Client: The site on this N-acetyltransferase domain-containing protein mixes acidic and basic side chains with exposed hydrophobic ones, across helices, strands and loops. How can a nanobody satisfy the charges while covering the greasy parts?

The target sequence is: MKIIECKSSELDDVASLFDAYRRFYGQKENLIESTAFISERLNNSDSVIFIAYSGADKPLGFVQLYPSFSSVAMKRMWYLNDLFVNESARKQGVAKSLLQHVKQFAIDTDAFTVKLATAVDNIEAKSLYISEGYTKVTAFDHYTQRVESV

The starting nanobody is: QVQLQESGGGLVQPGGSLRLSCAASGFTVSDYDMGWFRQAPGKEREFVAASFSRLGITNYADSVKGRFTISTDNAKNTVYLQMNSLNSGDTAVYYCAARGRTGYTIARPEGAEYWGQGTQVTVSS

Predicted starting complex, target first:
Amino acid sequence: MKIIECKSSELDDVASLFDAYRRFYGQKENLIESTAFISERLNNSDSVIFIAYSGADKPLGFVQLYPSFSSVAMKRMWYLNDLFVNESARKQGVAKSLLQHVKQFAIDTDAFTVKLATAVDNIEAKSLYISEGYTKVTAFDHYTQRVESV
Amino acid sequence: QVQLQESGGGLVQPGGSLRLSCAASGFTVSDYDMGWFRQAPGKEREFVAASFSRLGITNYADSVKGRFTISTDNAKNTVYLQMNSLNSGDTAVYYCAARGRTGYTIARPEGAEYWGQGTQVTVSS
Repeated sequence: MKIIECKSSELDDVASLFDAYRRFYGQKENLIESTAFISERLNNSDSVIFIAYSGADKPLGFVQLYPSFSSVAMKRMWYLNDLFVNESARKQGVAKSLLQHVKQFAIDTDAFTVKLATAVDNIEAKSLYISEGYTKVTAFDHYTQRVESV
Repeated sequence: QVQLQESGGGLVQPGGSLRLSCAASGFTVSDYDMGWFRQAPGKEREFVAASFSRLGITNYADSVKGRFTISTDNAKNTVYLQMNSLNSGDTAVYYCAARGRTGYTIARPEGAEYWGQGTQVTVSS
């Protein structure tokens, strides 16, 4: 298994994984829109994407990080927004390997933390993150406001 | 074919400054993460500075933070290392490196696919 940073040559592979990721969360298949979204992230350099390949160069999974900052620490942080492994590649250590790669990337880019959110009922993801050294943050409430006009 | 050629090394007094250059051919430096490493006699090659070009992020070894600056000139396809406030601990051969397609970042020697031949920096007391 090899993990590399996604560039234009990996776009189609990541877009397929990203579309499958969106379908896992109940969205409709839309490879065209998924490809356009990932292409825009790469062209604007506003995310970092790592993709895992098998020894036969089959796409196994991906992770997408958004850059951010901790104001109190006055340091960079990475927001791990997407982590997905193809159903056929699950329980083979792919997600663990991607998380370990993210940790090393965060260290090497002088980041303070890697932050993520997961569904409250996703027991498998919670167990994985805890085993990889993540801790649950309980000191803050999270709020959102939809800002589109109707 | 990819080539990296360092220049700008030499003898300098403590507290002095040098600027190292790394001219690249066979690829565009803005498409690659670029780094500087150094090796003192009898020691392992150690990380000095990295430029994560696409992200606009730089990182430095703790021993050089605040004194060294990595930069690029895309028009000249060249990477620089500005070294200020030099001390005897900075004496080494300095290597320019470009990241390959490995799992490691350019902040690790294992992350480099291409290396220059090195340029000697000597800080005399």

Consultant: We can follow substitutions in the nanobody, comparing each trial with the parent sequence, the best design up to that point. All structures and effects here are computed, and none is confirmed by experiment. Numbering runs sequentially along each chain rather than following an antibody scheme.

Client: Take E113→D, in CDR3. The glutamate has no stable contact with the target.

Consultant: It is predicted to be deleterious, and the variant has no reliable binding pose. The contacts don't explain why so modest a shortening matters.

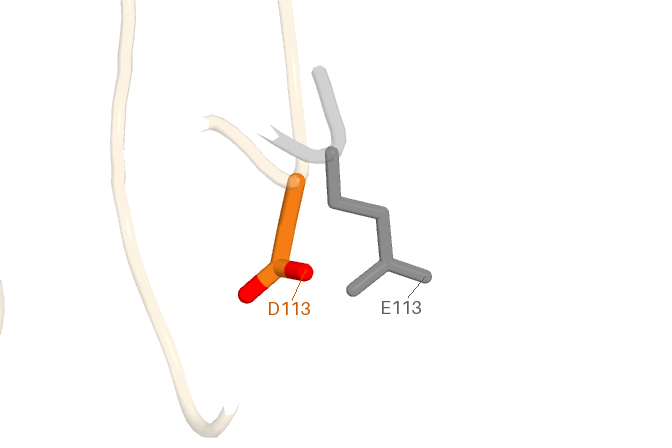
E113→D, with no target residue near enough to draw; close-ups show old side chains in gray, new ones in orange and target residues in blue. Throughout, dashed lines are the polar contacts of just the one model drawn; a bond that most other predictions lack is treated as absent in the text.

Client: What about R99→Y with R101→K? These CDR3 arginines form salt bridges to target E5 and E10, respectively.

Consultant: Predicted affinity decreases, and the nanobody's placement becomes uncertain. Tyrosine removes a positive charge and lysine offers fewer hydrogen bonds than arginine, so either could weaken the pairing with these acids.

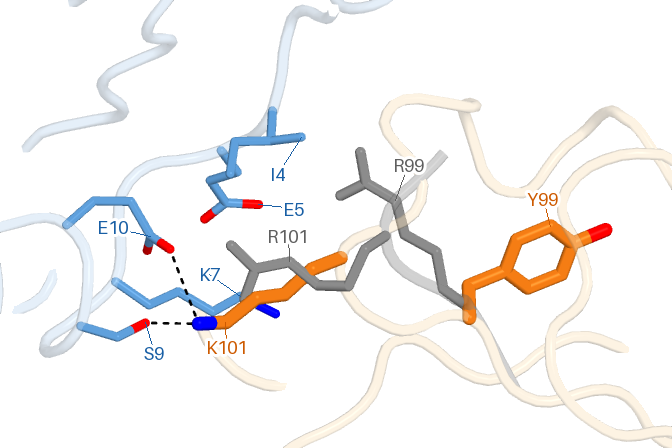
R99→Y and R101→K, with target E5, K7 and E10.

Client: And T58→E with G103→L? T58 in CDR2 makes no steady contact, while the backbone of G103 in CDR3 hydrogen-bonds to target H101.

Consultant: The pair is expected to reduce affinity, and no dependable pose emerges. Leucine may crowd the backbone's approach, but the new glutamate could also be responsible.

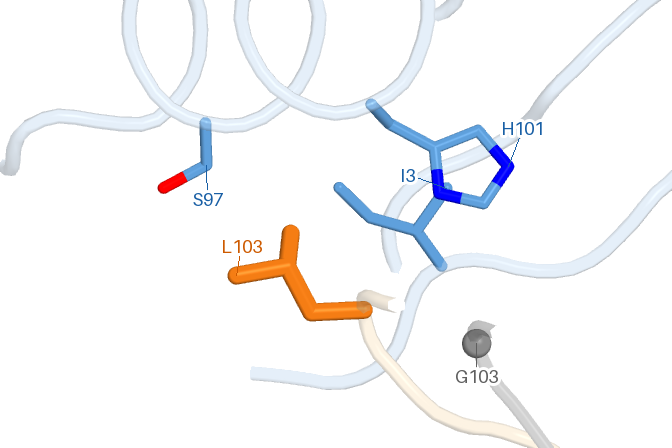
G103→L, with target I3, S97 and H101.

Client: Suppose that glycine changes alone, as G103→R, where it meets target H101.

Consultant: This is predicted to be deleterious too, with no settled pose. Both replacements are bulky, which suggests that the loop needs glycine's small size or backbone freedom here.

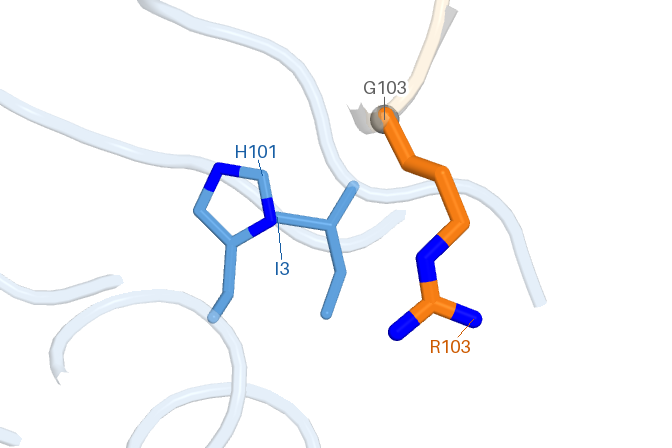
G103→R, with target I3 and H101.

Client: How about V29→L with F52→Y? V29 in CDR1 has no lasting contact, and F52 in CDR2 rests against target D108 and T109.

Consultant: Predicted affinity decreases, leaving the binding mode unclear. The added hydroxyl may fit poorly against the target's helix, or leucine may disturb CDR1.

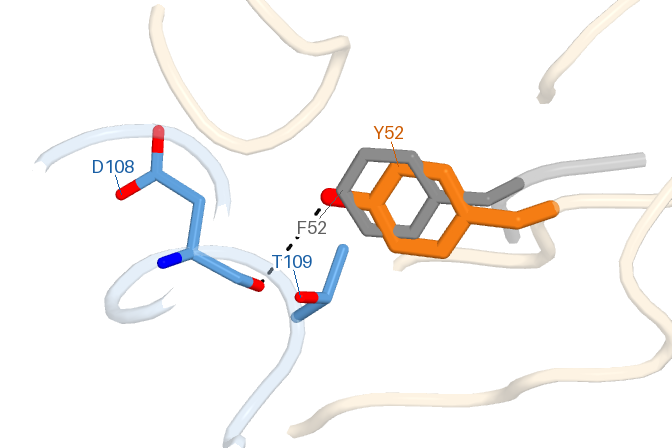
F52→Y, with target D108 and T109.

Client: Consider N59→Y in CDR2. The asparagine hydrogen-bonds to the backbone of target D108 and lies against D110.

Consultant: That is expected to reduce affinity, and the complex has no trustworthy pose. A large ring probably cannot reproduce the short amide's bond to the backbone.

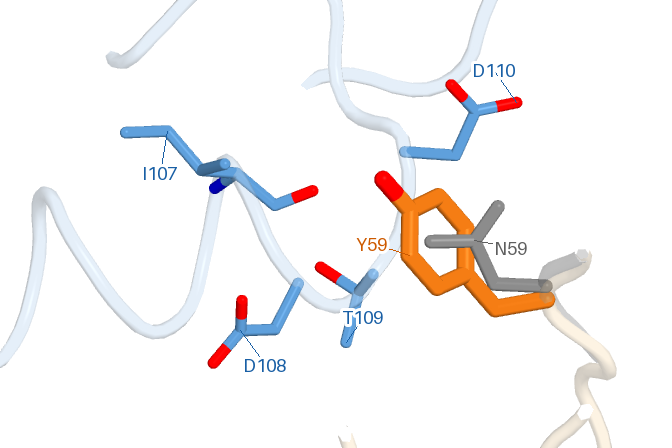
N59→Y overlaid on the parent's pose, with target I107 through D110.

Client: What if F52→Y comes with N59→G? Both original residues touch the target stretch from D108 to D110.

Consultant: The combination is predicted to be deleterious, again without a clear pose. Glycine removes the bonding amide, consistent with a need for asparagine. Tyrosine at 52 has appeared only alongside other changes, so its own effect is unresolved.

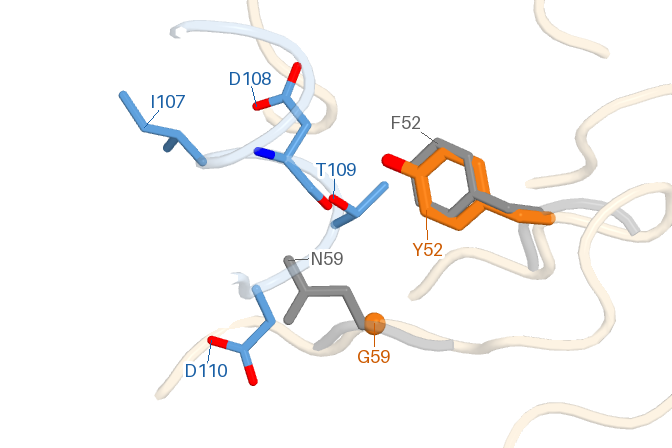
F52→Y and N59→G overlaid on the parent's pose, with target I107 through D110.

Client: Take R99→K with A112→I, both in CDR3. The arginine has its salt bridge to target E5, and the alanine has no regular partner.

Consultant: Predicted affinity increases, and this becomes the parent sequence. K99 only grazes target E5 and I112 makes no steady contact, so the contacts don't account for the gain. Neither substitution can take the credit alone.

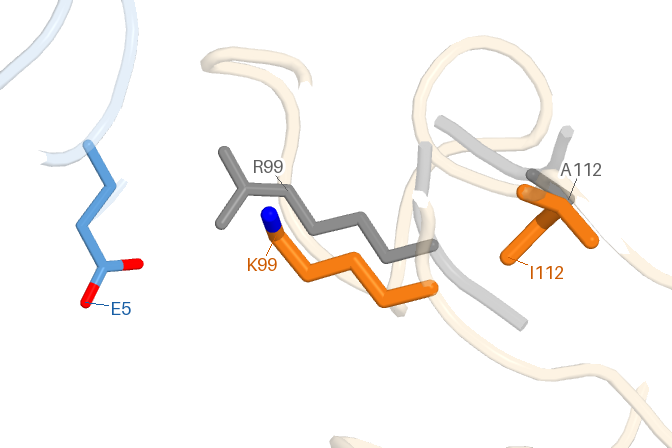
R99→K and A112→I, with target E5.

Client: And T102→G? This CDR3 threonine just brushes target I3, I4 and E5.

Consultant: It is predicted to be neutral, so the parent sequence stays. Glycine brushes the same residues, suggesting that the threonine side chain adds little.

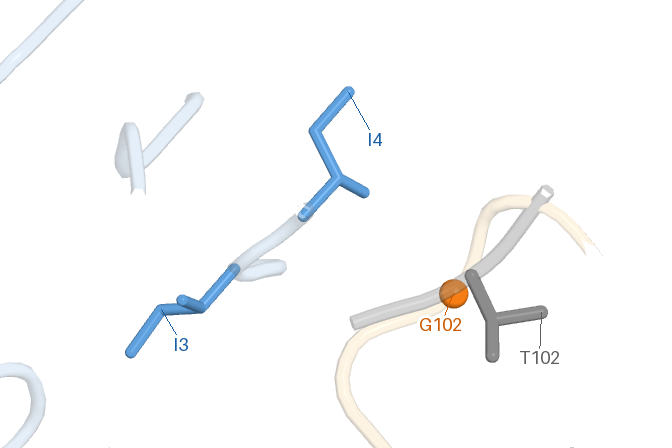
T102→G, with target I3 and I4.

Client: What about T102→N with I112→A? The threonine has those faint contacts, and the isoleucine has no steady one.

Consultant: Predicted affinity is essentially unchanged, and neither is adopted. N102 skims target I3, while A112 stays uninvolved. This hints that K99 mattered more than I112 earlier, although the accompanying asparagine leaves that uncertain.

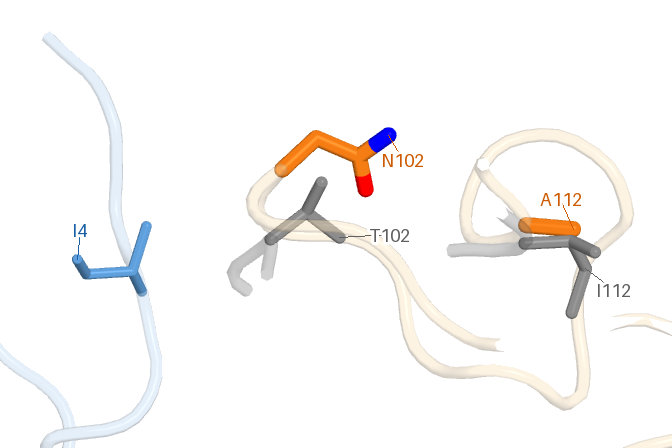
T102→N and I112→A, with target I4.

Client: How does F52→T fare, replacing the ring that lies on target D108 and T109?

Consultant: It is expected to reduce affinity sharply, and no convincing pose remains. A small, polar threonine probably cannot cover the helix surface as phenylalanine does.

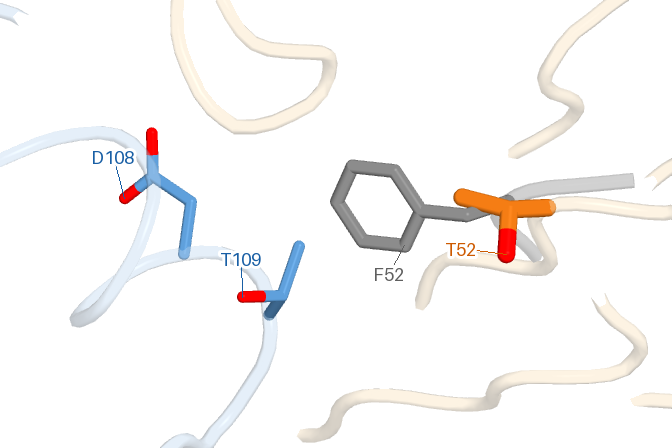
F52→T overlaid on the parent's pose, with target D108 and T109.

Client: Consider R54→N with R101→L. R54 in CDR2 forms a salt bridge to target E5, touches S45 and hydrogen-bonds to the S47 backbone. R101 pairs with target E10, bonds to the E5 backbone and lies against K7 despite their like charges.

Consultant: Predicted affinity decreases steeply, and the pose becomes unreliable. Removing two cations from an acidic patch is a plausible cause, though their shares cannot be separated.

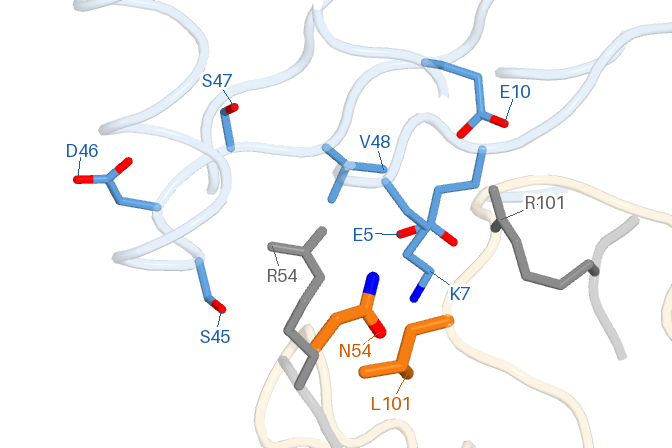
R54→N and R101→L overlaid on the parent's pose, with target E5, K7, E10, S45 and S47.

Client: And L55→Y in CDR2? The leucine nestles against target V48, W78 and F105.

Consultant: This is predicted to be strongly beneficial, and it joins the parent sequence. Y55 hydrogen-bonds to target E5 and presses against E5, S45 and V48. Tyrosine seems to suit this border between greasy and charged surface, offering both a ring and a hydroxyl.

Elsewhere, binder R101 gains contact with target I4, and binder Y104 with target H101 and the Q100 backbone. Binder R54 lets go of target S45 and S47, and framework K65 loses its salt bridge to target D110.

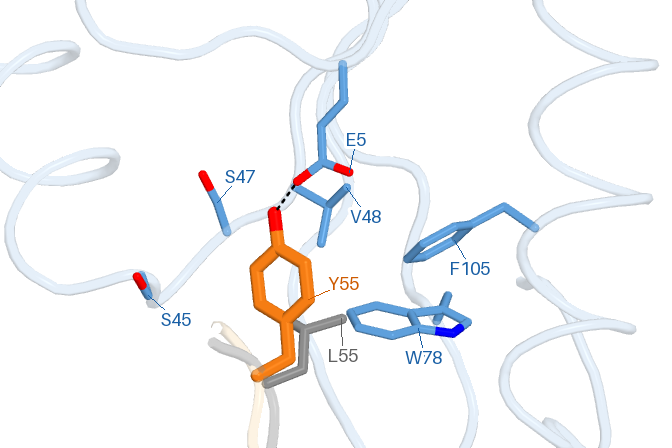
L55→Y, with target E5, S45, V48, W78 and F105.

Client: What about Y104→T in CDR3? That tyrosine bonds to the backbone of target Q100 and leans on Q100, H101 and Q104.

Consultant: The change is predicted to be neutral, and the parent keeps tyrosine. Threonine only grazes target H101, Q104 and D108, so the ring's contacts appear dispensable.

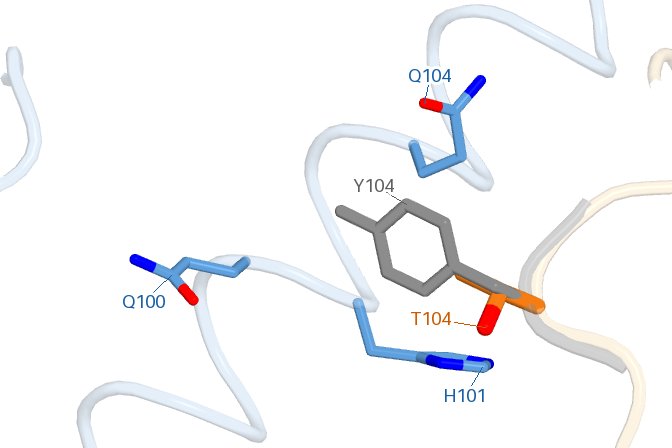
Y104→T, with target Q100, H101 and Q104.

Client: Take Y32→D in CDR1, where the tyrosine has no stable target contact.

Consultant: It is expected to enhance affinity and is carried forward. D32 makes no steady contact either, but binder F52 and Y55 now reach target F105, and binder T105 hydrogen-bonds to target Q104. Binder T102 loses a contact with target K2, and binder Y104 loses its bond to the Q100 backbone. The effect is probably indirect, perhaps a resettling of the loops.

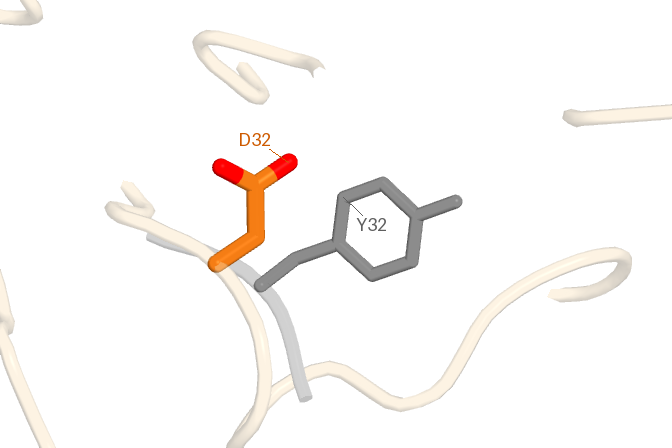
Y32→D, with no target residue near enough to draw.

Client: And Y55→N? The tyrosine bonds to target E5 and lies against E5, S45, V48 and F105.

Consultant: That is predicted to be severely deleterious, with no credible pose. Asparagine can form hydrogen bonds but is short and polar. Since leucine supports a pose and tyrosine does better, this position probably needs hydrophobic bulk first, with a far-reaching hydroxyl as a bonus.

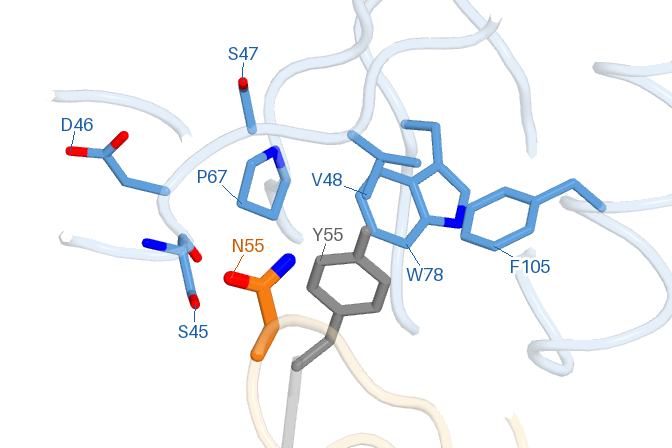
Y55→N, with target S45, V48, W78 and F105.

Client: How about R54→N with I57→E, both in CDR2? R54 pairs with target E5, and I57 sits against target R76, W78 and T109.

Consultant: Predicted affinity decreases greatly, and the pose is again uncertain. Glutamate might pair with target R76, but it puts charge against a tryptophan, while asparagine gives up the salt bridge. Either could be responsible.

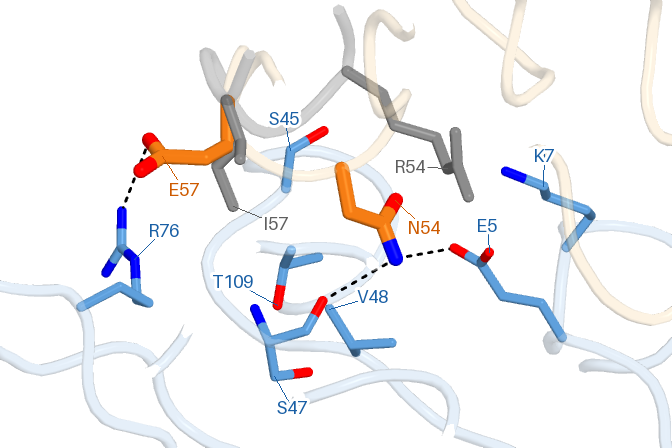
R54→N and I57→E, with target E5, R76 and T109.

Client: Which design comes out best overall?

Consultant: The one carrying Y32→D, L55→Y, R99→K and A112→I. It has a confidently modelled interface and much higher predicted affinity than the start.

Its sequence is: QVQLQESGGGLVQPGGSLRLSCAASGFTVSDDDMGWFRQAPGKEREFVAASFSRYGITNYADSVKGRFTISTDNAKNTVYLQMNSLNSGDTAVYYCAAKGRTGYTIARPEGIEYWGQGTQVTVSS

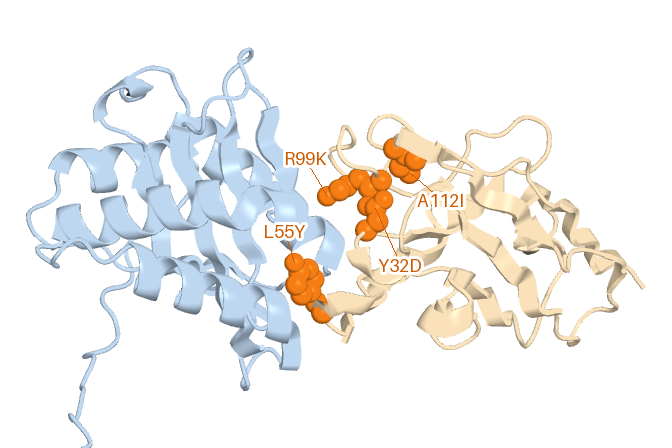
The final complex, with the target pale blue, the binder pale orange and side chains that differ from the start as orange spheres.

Client: So what does this target want from a binder?

Consultant: The predictions favor hydrophobic coverage bordered by polar partners. In CDR2, that means phenylalanine at 52 against target F105, D108 and T109, and tyrosine at 55 spanning target V48, F105 and E5. Asparagine at 59 suits the target's D108 backbone. Isoleucine at 57 against target W78 and arginines at 54 and 101 for target E5 and E10 also appear favored, though these were changed only in pairs.

In CDR3, glycine is preferred at 103, while binder T105, I106 and R108 hydrogen-bond to target Q104 or D108 but were never varied. Binder positions 102 and 104 look tolerant, and gains can arise away from direct contacts, as with D32. The predictions argue against small polar residues at 52 or 55, bulky ones at 59 or 103, shortening binder E113, and stripping away the positive charges that face the target's glutamates.